Sequence variants of a minibinder against a clostridial transcriptional repressor

Target, a transcriptional repressor from Clostridia (possibly one domain of it): MIKRSVQRELIRNNLAHRTDHPTADMVYQSIREELPNISLGTVYRNLRFLVDQGDALSLKLGDGKEHFDGNVNPHFHFICTQCGCVDDIFMPSIDEICTIAAQYYSGNIKGHSTYFYGTCPKCKTKH

Starting 64-residue minibinder: GPPRRRRIIIDFPSDADPEQARGIAAELSPVLERALREFPEADEIRFTLRDGVLTTTIRLRREQ

Modelled complex:
Amino acid sequence: MIKRSVQRELIRNNLAHRTDHPTADMVYQSIREELPNISLGTVYRNLRFLVDQGDALSLKLGDGKEHFDGNVNPHFHFICTQCGCVDDIFMPSIDEICTIAAQYYSGNIKGHSTYFYGTCPKCKTKH
Amino acid sequence: GPPRRRRIIIDFPSDADPEQARGIAAELSPVLERALREFPEADEIRFTLRDGVLTTTIRLRREQ
């Protein structure tokens, strides 16, 4: 029986070696080659643990799905509205947005999210 | 061709103060113009506030 710490490290490494910003189901399908008896529920709980510890990002990009990213360094994301692929966008942080909004909004700002959307290069060339 | 103007949309709750929305847009414009100078294809910026979370969505379109 594989220890839970080994399962989590395999999931961490799966995230670290991909850039497709997988859903929990995509991680589950790929990790089964190393962990054939793992459940989707266990994969999701380990992904959630990694996010809660700051070892992965959870992304909500307007497509109704939760995506995960093993690169926790500050950066942005792009989602293609035609195919749903998710890419990295590397640009300087825009941290001032929450601070500025808080000056003009009387409610409580709990967080800030920024993402880009459009048509990816592959979808632009499909004809 | 001429550079495209970036459209800024404030999508706050309907009971939000319009002066608050204008203030946010006025203060964020120079920050966003600086941040997006590497992305001339960014033609729309939408600010959405829901449940205390501010979401900025940026549309990328290529110039013709």

The site comprised a target strand and a neighbouring helix. The binder's third strand paired with the backbone of target G111 to Y117, while its helix lay against target I94, I97, I100, A101 and Y104. All structures and binding outcomes described here were computed, not measured. Each mutant was built on and compared with the incumbent, the best design up to that point.

The first mutant combined E27→M and V53→N. In the binder helix, E27 had contacted target I100 and hydrogen-bonded to Y104; V53, in the third strand, had grazed target G111. This variant was predicted to bind far worse and was discarded. It had no reliable pose. Methionine could not replace the glutamate's hydrogen bond, a possible cause, although the two replacements were not separated.

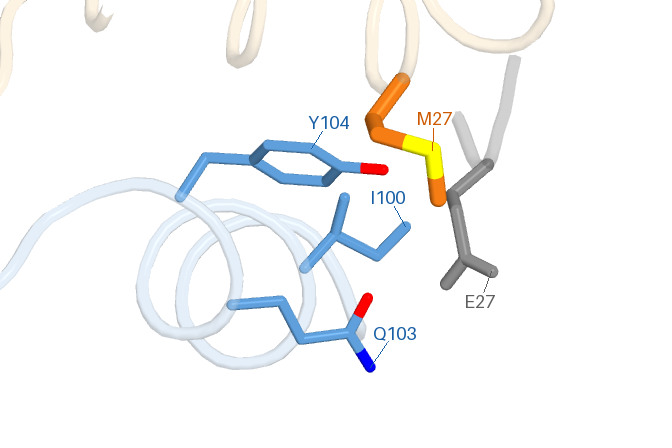
E27→M near target I100, Q103 and Y104, with the old side chain gray, the new one orange and target residues blue. In every panel, a dashed line is a polar contact in that particular model; the text counts only contacts that most of the models share.

T55→I and E63→Y came next. Third-strand T55 had rested on target Y115, and E63, in the binder's tail, had no steady partner. The sequence containing both bound more tightly in the prediction and became the incumbent. I55 only brushed target S113 and Y115, whereas Y63 settled against target F78, D87, I89, C120 and P121 and hydrogen-bonded to D87. The tyrosine probably contributed, its ring covering nonpolar surface and its hydroxyl suiting a carboxylate that glutamate would repel, but neither replacement was tested alone.

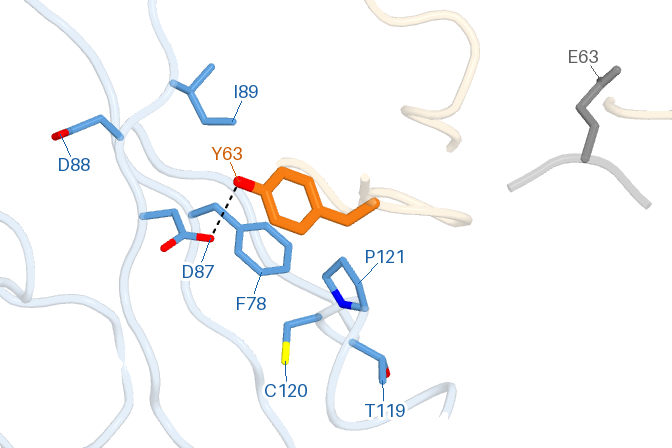
E63→Y among target F78, D87, I89, C120 and P121, with the old binder laid onto the new pose.

D51→Q and Y63→L altered a binder loop residue whose backbone bonded to target K110 and the tyrosine beside target F78 and D87. The variant was expected to bind far less avidly than the incumbent and was dropped. It could not be placed with confidence. Leucine lacks both ring and hydroxyl, which may have mattered alongside any effect of Q51.

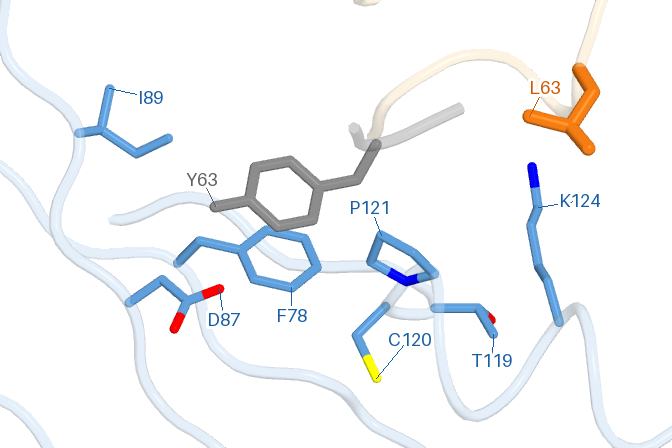
Y63→L near target F78, D87, I89 and P121, laid onto the earlier design's pose.

G52→M was paired with T57→F. Loop residue G52 had shared a backbone hydrogen bond with target K110, and third-strand T57 had touched target Y115 and Y117. Predicted binding was far worse, and neither replacement was kept. No dependable complex emerged; a phenyl ring may have crowded the two tyrosines, or methionine may have disturbed the loop.

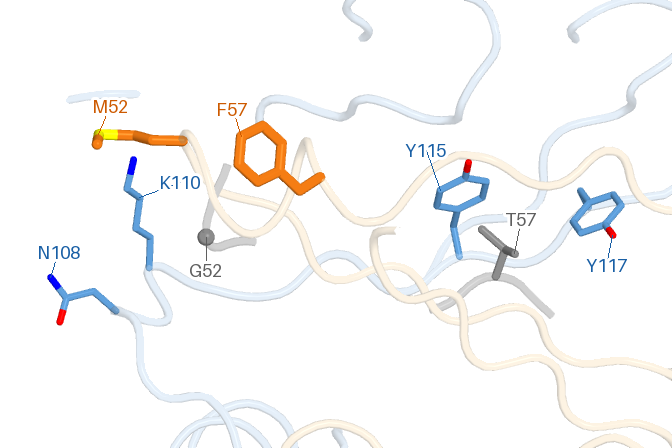
G52→M and T57→F near target N108, K110, Y115 and Y117, laid onto the earlier design's pose.

E27→N and R59→F changed the helix contact with target I100 and Y104 and a third-strand contact with target Y117. This sequence was modelled as binding much more loosely and was set aside. N27 still hydrogen-bonded to Y104 but no longer reached I100. F59 stayed on Y117, while binder E44 lost its hydrogen bond there and binder I24 and T57 left target Y104 and Y115, respectively. Poorer coverage on both sides of the site plausibly explained the loss.

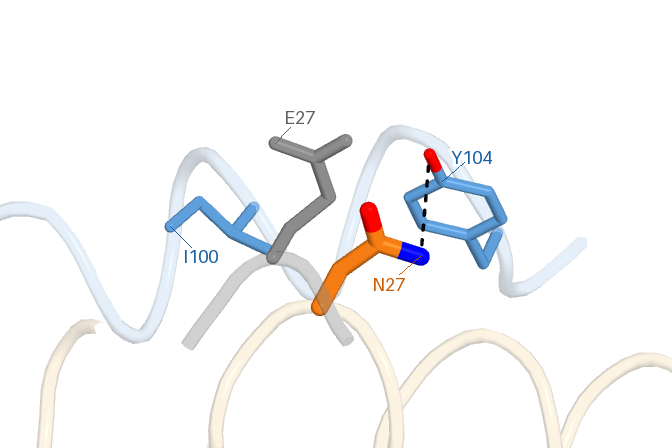
E27→N beside target I100 and Y104.

L28→K and L54→G replaced helix and strand leucines that both met target I97; L28 had also touched target I100. The variant was expected to bind far less avidly than the incumbent, which stood. No trustworthy pose was found. Adding a charge at this hydrophobic patch while removing a side chain probably undermined its packing.

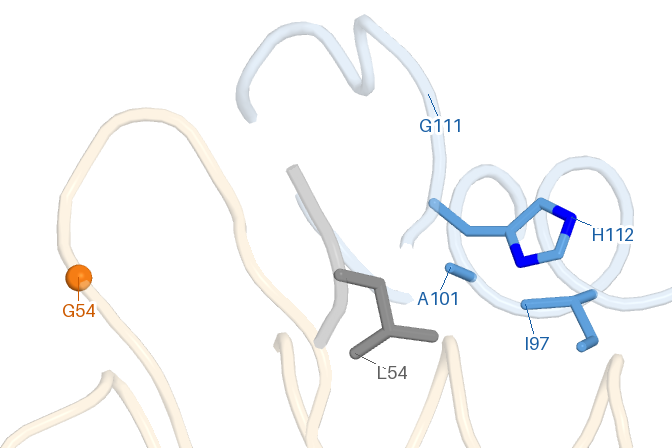
L54→G near target I97, A101, G111 and H112, laid onto the earlier design's pose.

L54→F and I58→M both lay in the paired strand, where the old side chains met target I97 and F116, respectively. The mutant was computed to bind far worse and was not retained. Its placement was uncertain. Both new residues were hydrophobic, suggesting that shape also mattered at one or both positions.

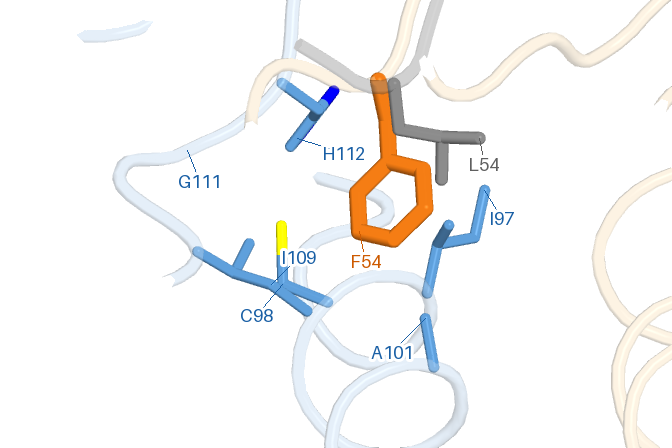
L54→F among target I97, C98, A101, I109 and H112.

Q20→D was tested alone. In the binder helix, Q20 had touched target Y104 and Y105 and hydrogen-bonded to S106, including its backbone. The sequence containing D20 was predicted to bind more tightly and became the incumbent. Aspartate kept those interactions and also packed against S106, although binder I24 lost contact with Y104. A short, charged acceptor may have fitted the end of the target helix better.

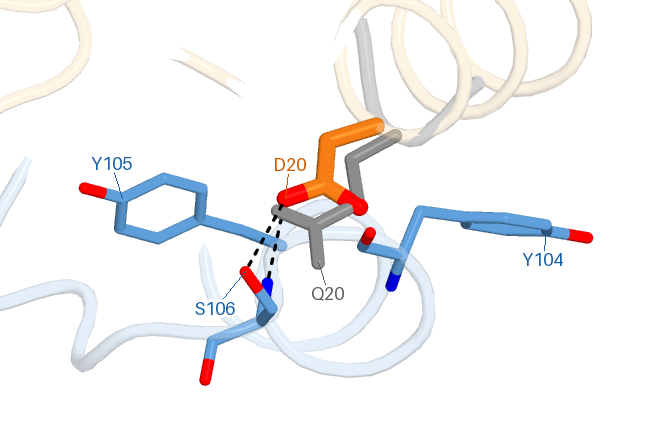
Q20→D beside target Y104, Y105 and S106.

V53→I and I58→F enlarged strand residues that now touched target H112 and F116, respectively. The variant was expected to bind less avidly than the incumbent and was dropped. I53 only skimmed target K110 and G111. F58 kept its backbone pairing and additionally reached target I94 and T114, but binder A35 left I94 and binder L36 left F116. The ring may have gained its contacts by displacing the binder helix.

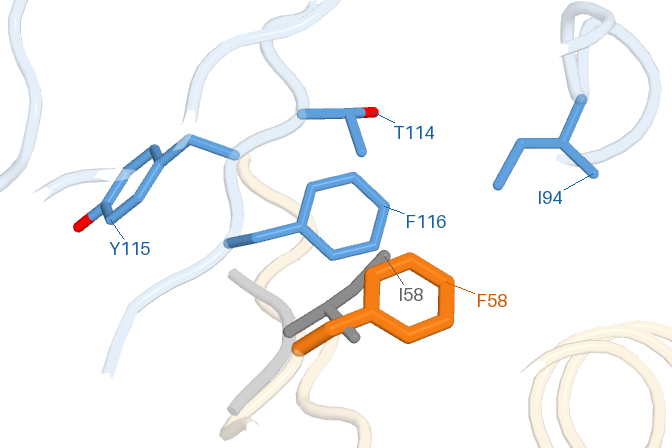
I58→F among target I94, T114, Y115 and F116.

G52→T and T57→I revisited the loop bonded to target K110 and the strand position against target Y115 and Y117. Modelled binding was far worse, so the incumbent remained. There was no reliable pose to inspect. Branched threonine could have strained the turn, or isoleucine could have fitted poorly beside the tyrosines.

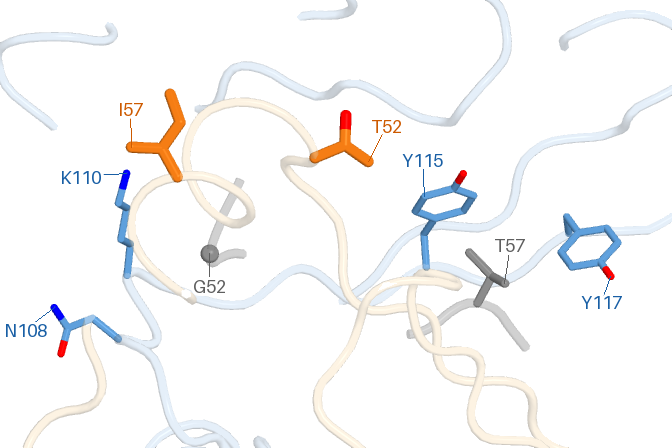
G52→T and T57→I near target N108, K110, Y115 and Y117, laid onto the earlier design's pose.

F12→L changed a binder loop residue with no consistent target contact. This sequence bound with about the same predicted tightness and was not carried forward. Binder L12 and P13 now touched target Y105, while D20 stopped packing against target S106. These peripheral contacts apparently added little overall.

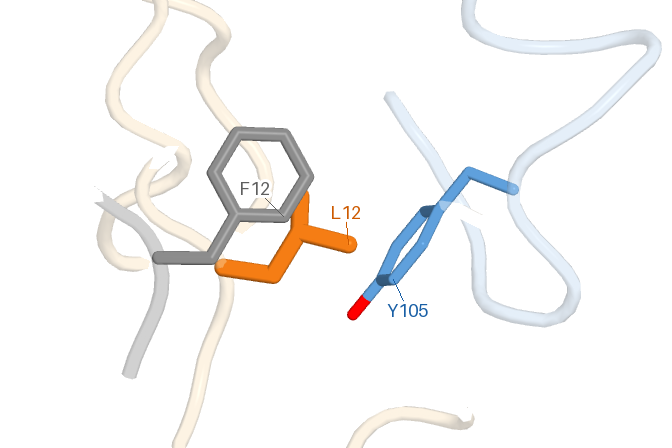
F12→L beside target Y105.

G23→Y accompanied T56→N. Helix residue G23 had scarcely met target Y104; strand residue T56 had lain against target T114, its backbone bonded to S113 and Y115. The variant was expected to bind far less avidly than the incumbent and was discarded. No confident arrangement resulted. Asparagine favours strands less than threonine does and may have weakened the pairing, though the bulky tyrosine could also have interfered.

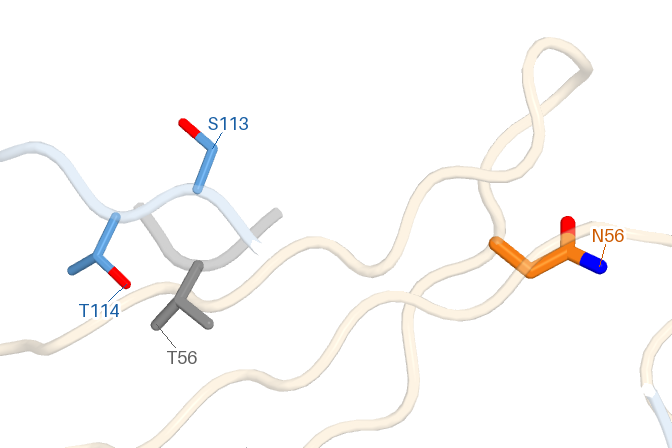
T56→N near target S113 and T114, laid onto the earlier design's pose.

S29→R and E44→D changed a helix residue without steady target contact and a loop residue hydrogen-bonded to target Y117. The mutant was predicted to bind better and became the incumbent. R29 also had no steady partner, and D44 only grazed Y117. Binder I24, V31 and F47 gained contacts with target Y104, I94 and I97, respectively, while D20 lost target Y105 and its hydrogen bonds to S106. The replaced residues' own contacts did not explain the gain; a shift toward hydrophobic packing might have.

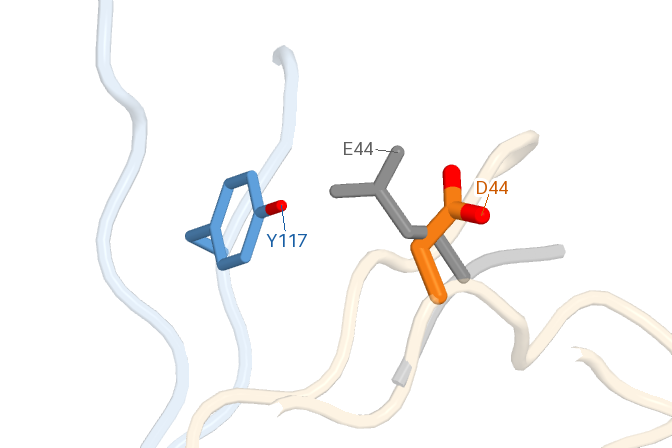
E44→D beside target Y117.

L54→T and R59→I followed. L54 had contacted target I97 and H112 and paired with G111 and S113, while R59 had rested on target Y117. The sequence containing both was computed to bind much more loosely and was rejected. The binder adopted a different pose in which neither new residue steadily touched the target. Small, polar threonine may have failed to anchor the strand, though I59 could also have contributed.

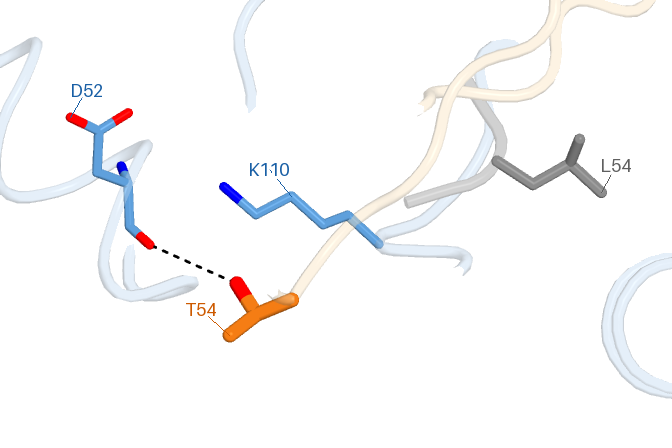
L54→T with target D52 and K110, the old binder laid onto the new pose.

I24→L and G52→E altered the helix contact with target Y104 and the loop bonded to target K110. The variant was expected to bind about as well as the incumbent, which was kept. L24 reached target I100, A101 and Y104. E52 preserved the backbone bond, adding a salt bridge to K110 and a hydrogen bond to target N108. Contacts lost at binder D20, F47 and D51 may have offset these gains. Glycine was evidently not essential at position 52.

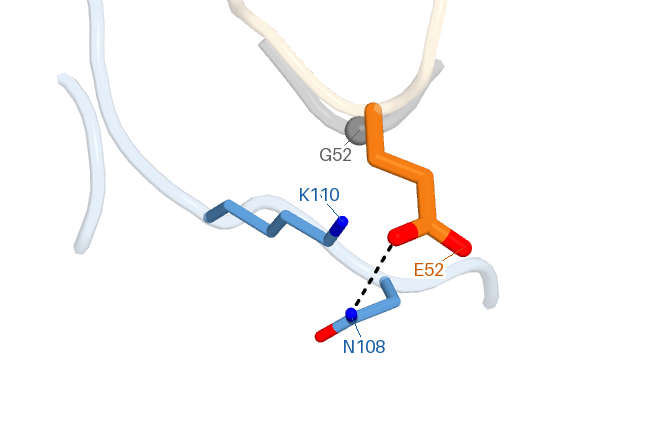
G52→E beside target N108 and K110.

R59→Y and Y63→P replaced the arginine on target Y117 and the tyrosine on target F78, D87 and P121. Predicted binding was far worse, and the mutant was dropped. Y59 still met Y117, but P63 made no steady contact, and binder T57 left target Y115. As with leucine at position 63, losing the tail's aromatic anchor was a likely contributor.

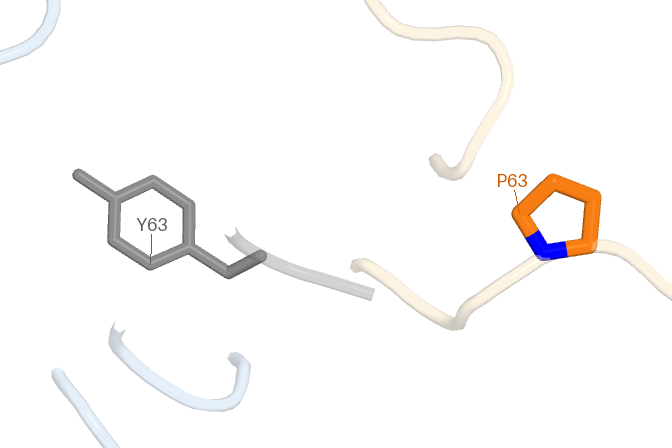
Y63→P, with the old binder laid onto the new pose and no target residue close enough to draw.

L49→I was combined with I58→K. Second-strand L49 had touched target Y105 and I109, and I58 had lain on target F116. This sequence bound far more loosely in the prediction and was not kept. It lacked a credible pose. Burying lysine's charge against F116 was probably costly, although the effect of I49 was unresolved.

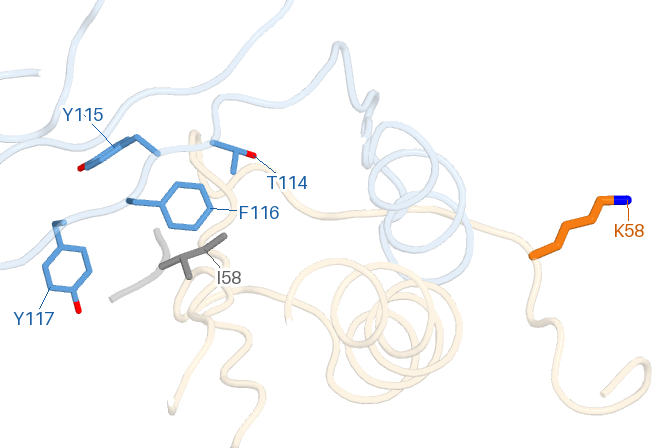
I58→K near target T114, Y115, F116 and Y117, laid onto the earlier design's pose.

F47→I and T56→N changed a second-strand contact with target I97 and the threonine that now also hydrogen-bonded to target T114. The variant was expected to bind far less avidly than the incumbent and was discarded. It could not be positioned reliably. Two losses sharing N56 suggested that threonine mattered, without isolating it.

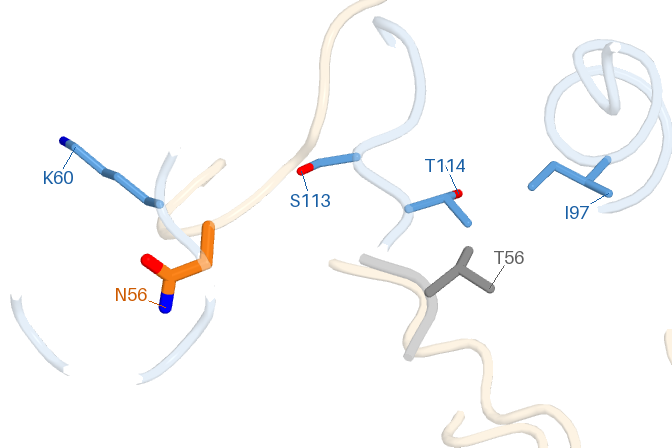
T56→N near target K60, I97, S113 and T114, laid onto the earlier design's pose.

A35→S added a hydroxyl to a helix residue resting on target M91. The mutant was predicted to bind far worse, and the incumbent stayed. S35 met target I97 instead; binder V31 lost target I94 and E96, D20 lost target Y104, and binder R62 approached the like-charged target K124. A polar group in this nonpolar contact seemingly shifted the helix.

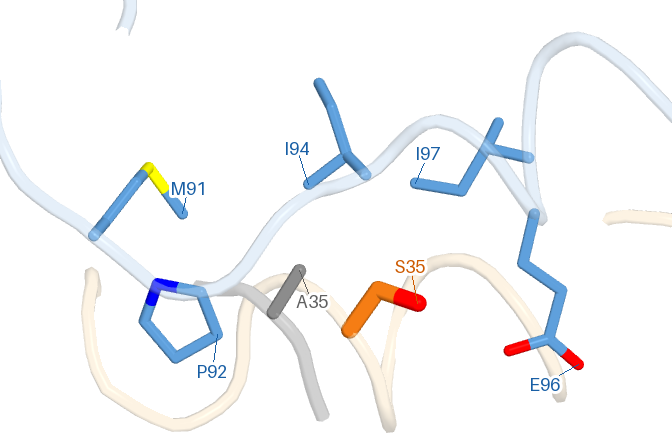
A35→S among target M91, P92, I94, E96 and I97.

The best design carried Q20→D, S29→R, E44→D, T55→I and E63→Y. It had a confidently modelled interface and was predicted to bind far better than the start.

Final sequence: GPPRRRRIIIDFPSDADPEDARGIAAELRPVLERALREFPEADDIRFTLRDGVLITTIRLRRYQ

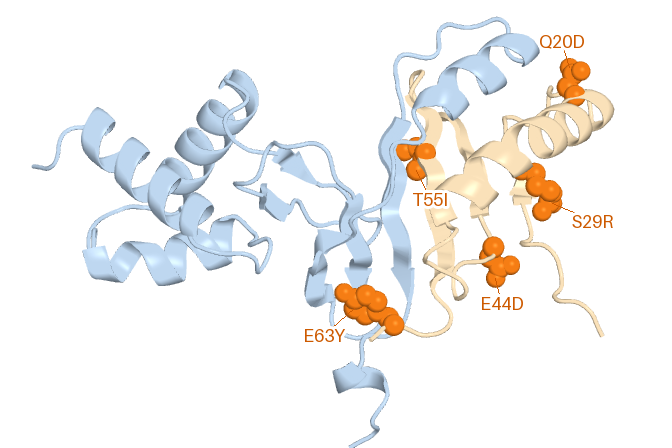
The final complex, with the target pale blue, the binder pale orange and side chains differing from the start as orange spheres.

Overall, the predictions favoured a binder strand paired with target G111 to Y117, bearing leucine at 54, threonine at 56 and 57, isoleucine at 58, arginine at 59 and leucine at 60. In the binder helix they favoured nonpolar I24, L28, V31, A35 and L36, with D20 and E27 beside target Y104. A tyrosine at binder position 63 appeared to extend the interface to target F78, D87 and P121. Leucine at binder position 12, or L24 together with E52, was tolerated without predicted benefit. The predictions disfavoured serine at 35 and, less certainly because replacements came in pairs, lysine at 28 or 58, reshaped side chains at 54 or 58, asparagine at 56, larger hydrophobic residues at 57, and the loss of binder E27, R59 or Y63.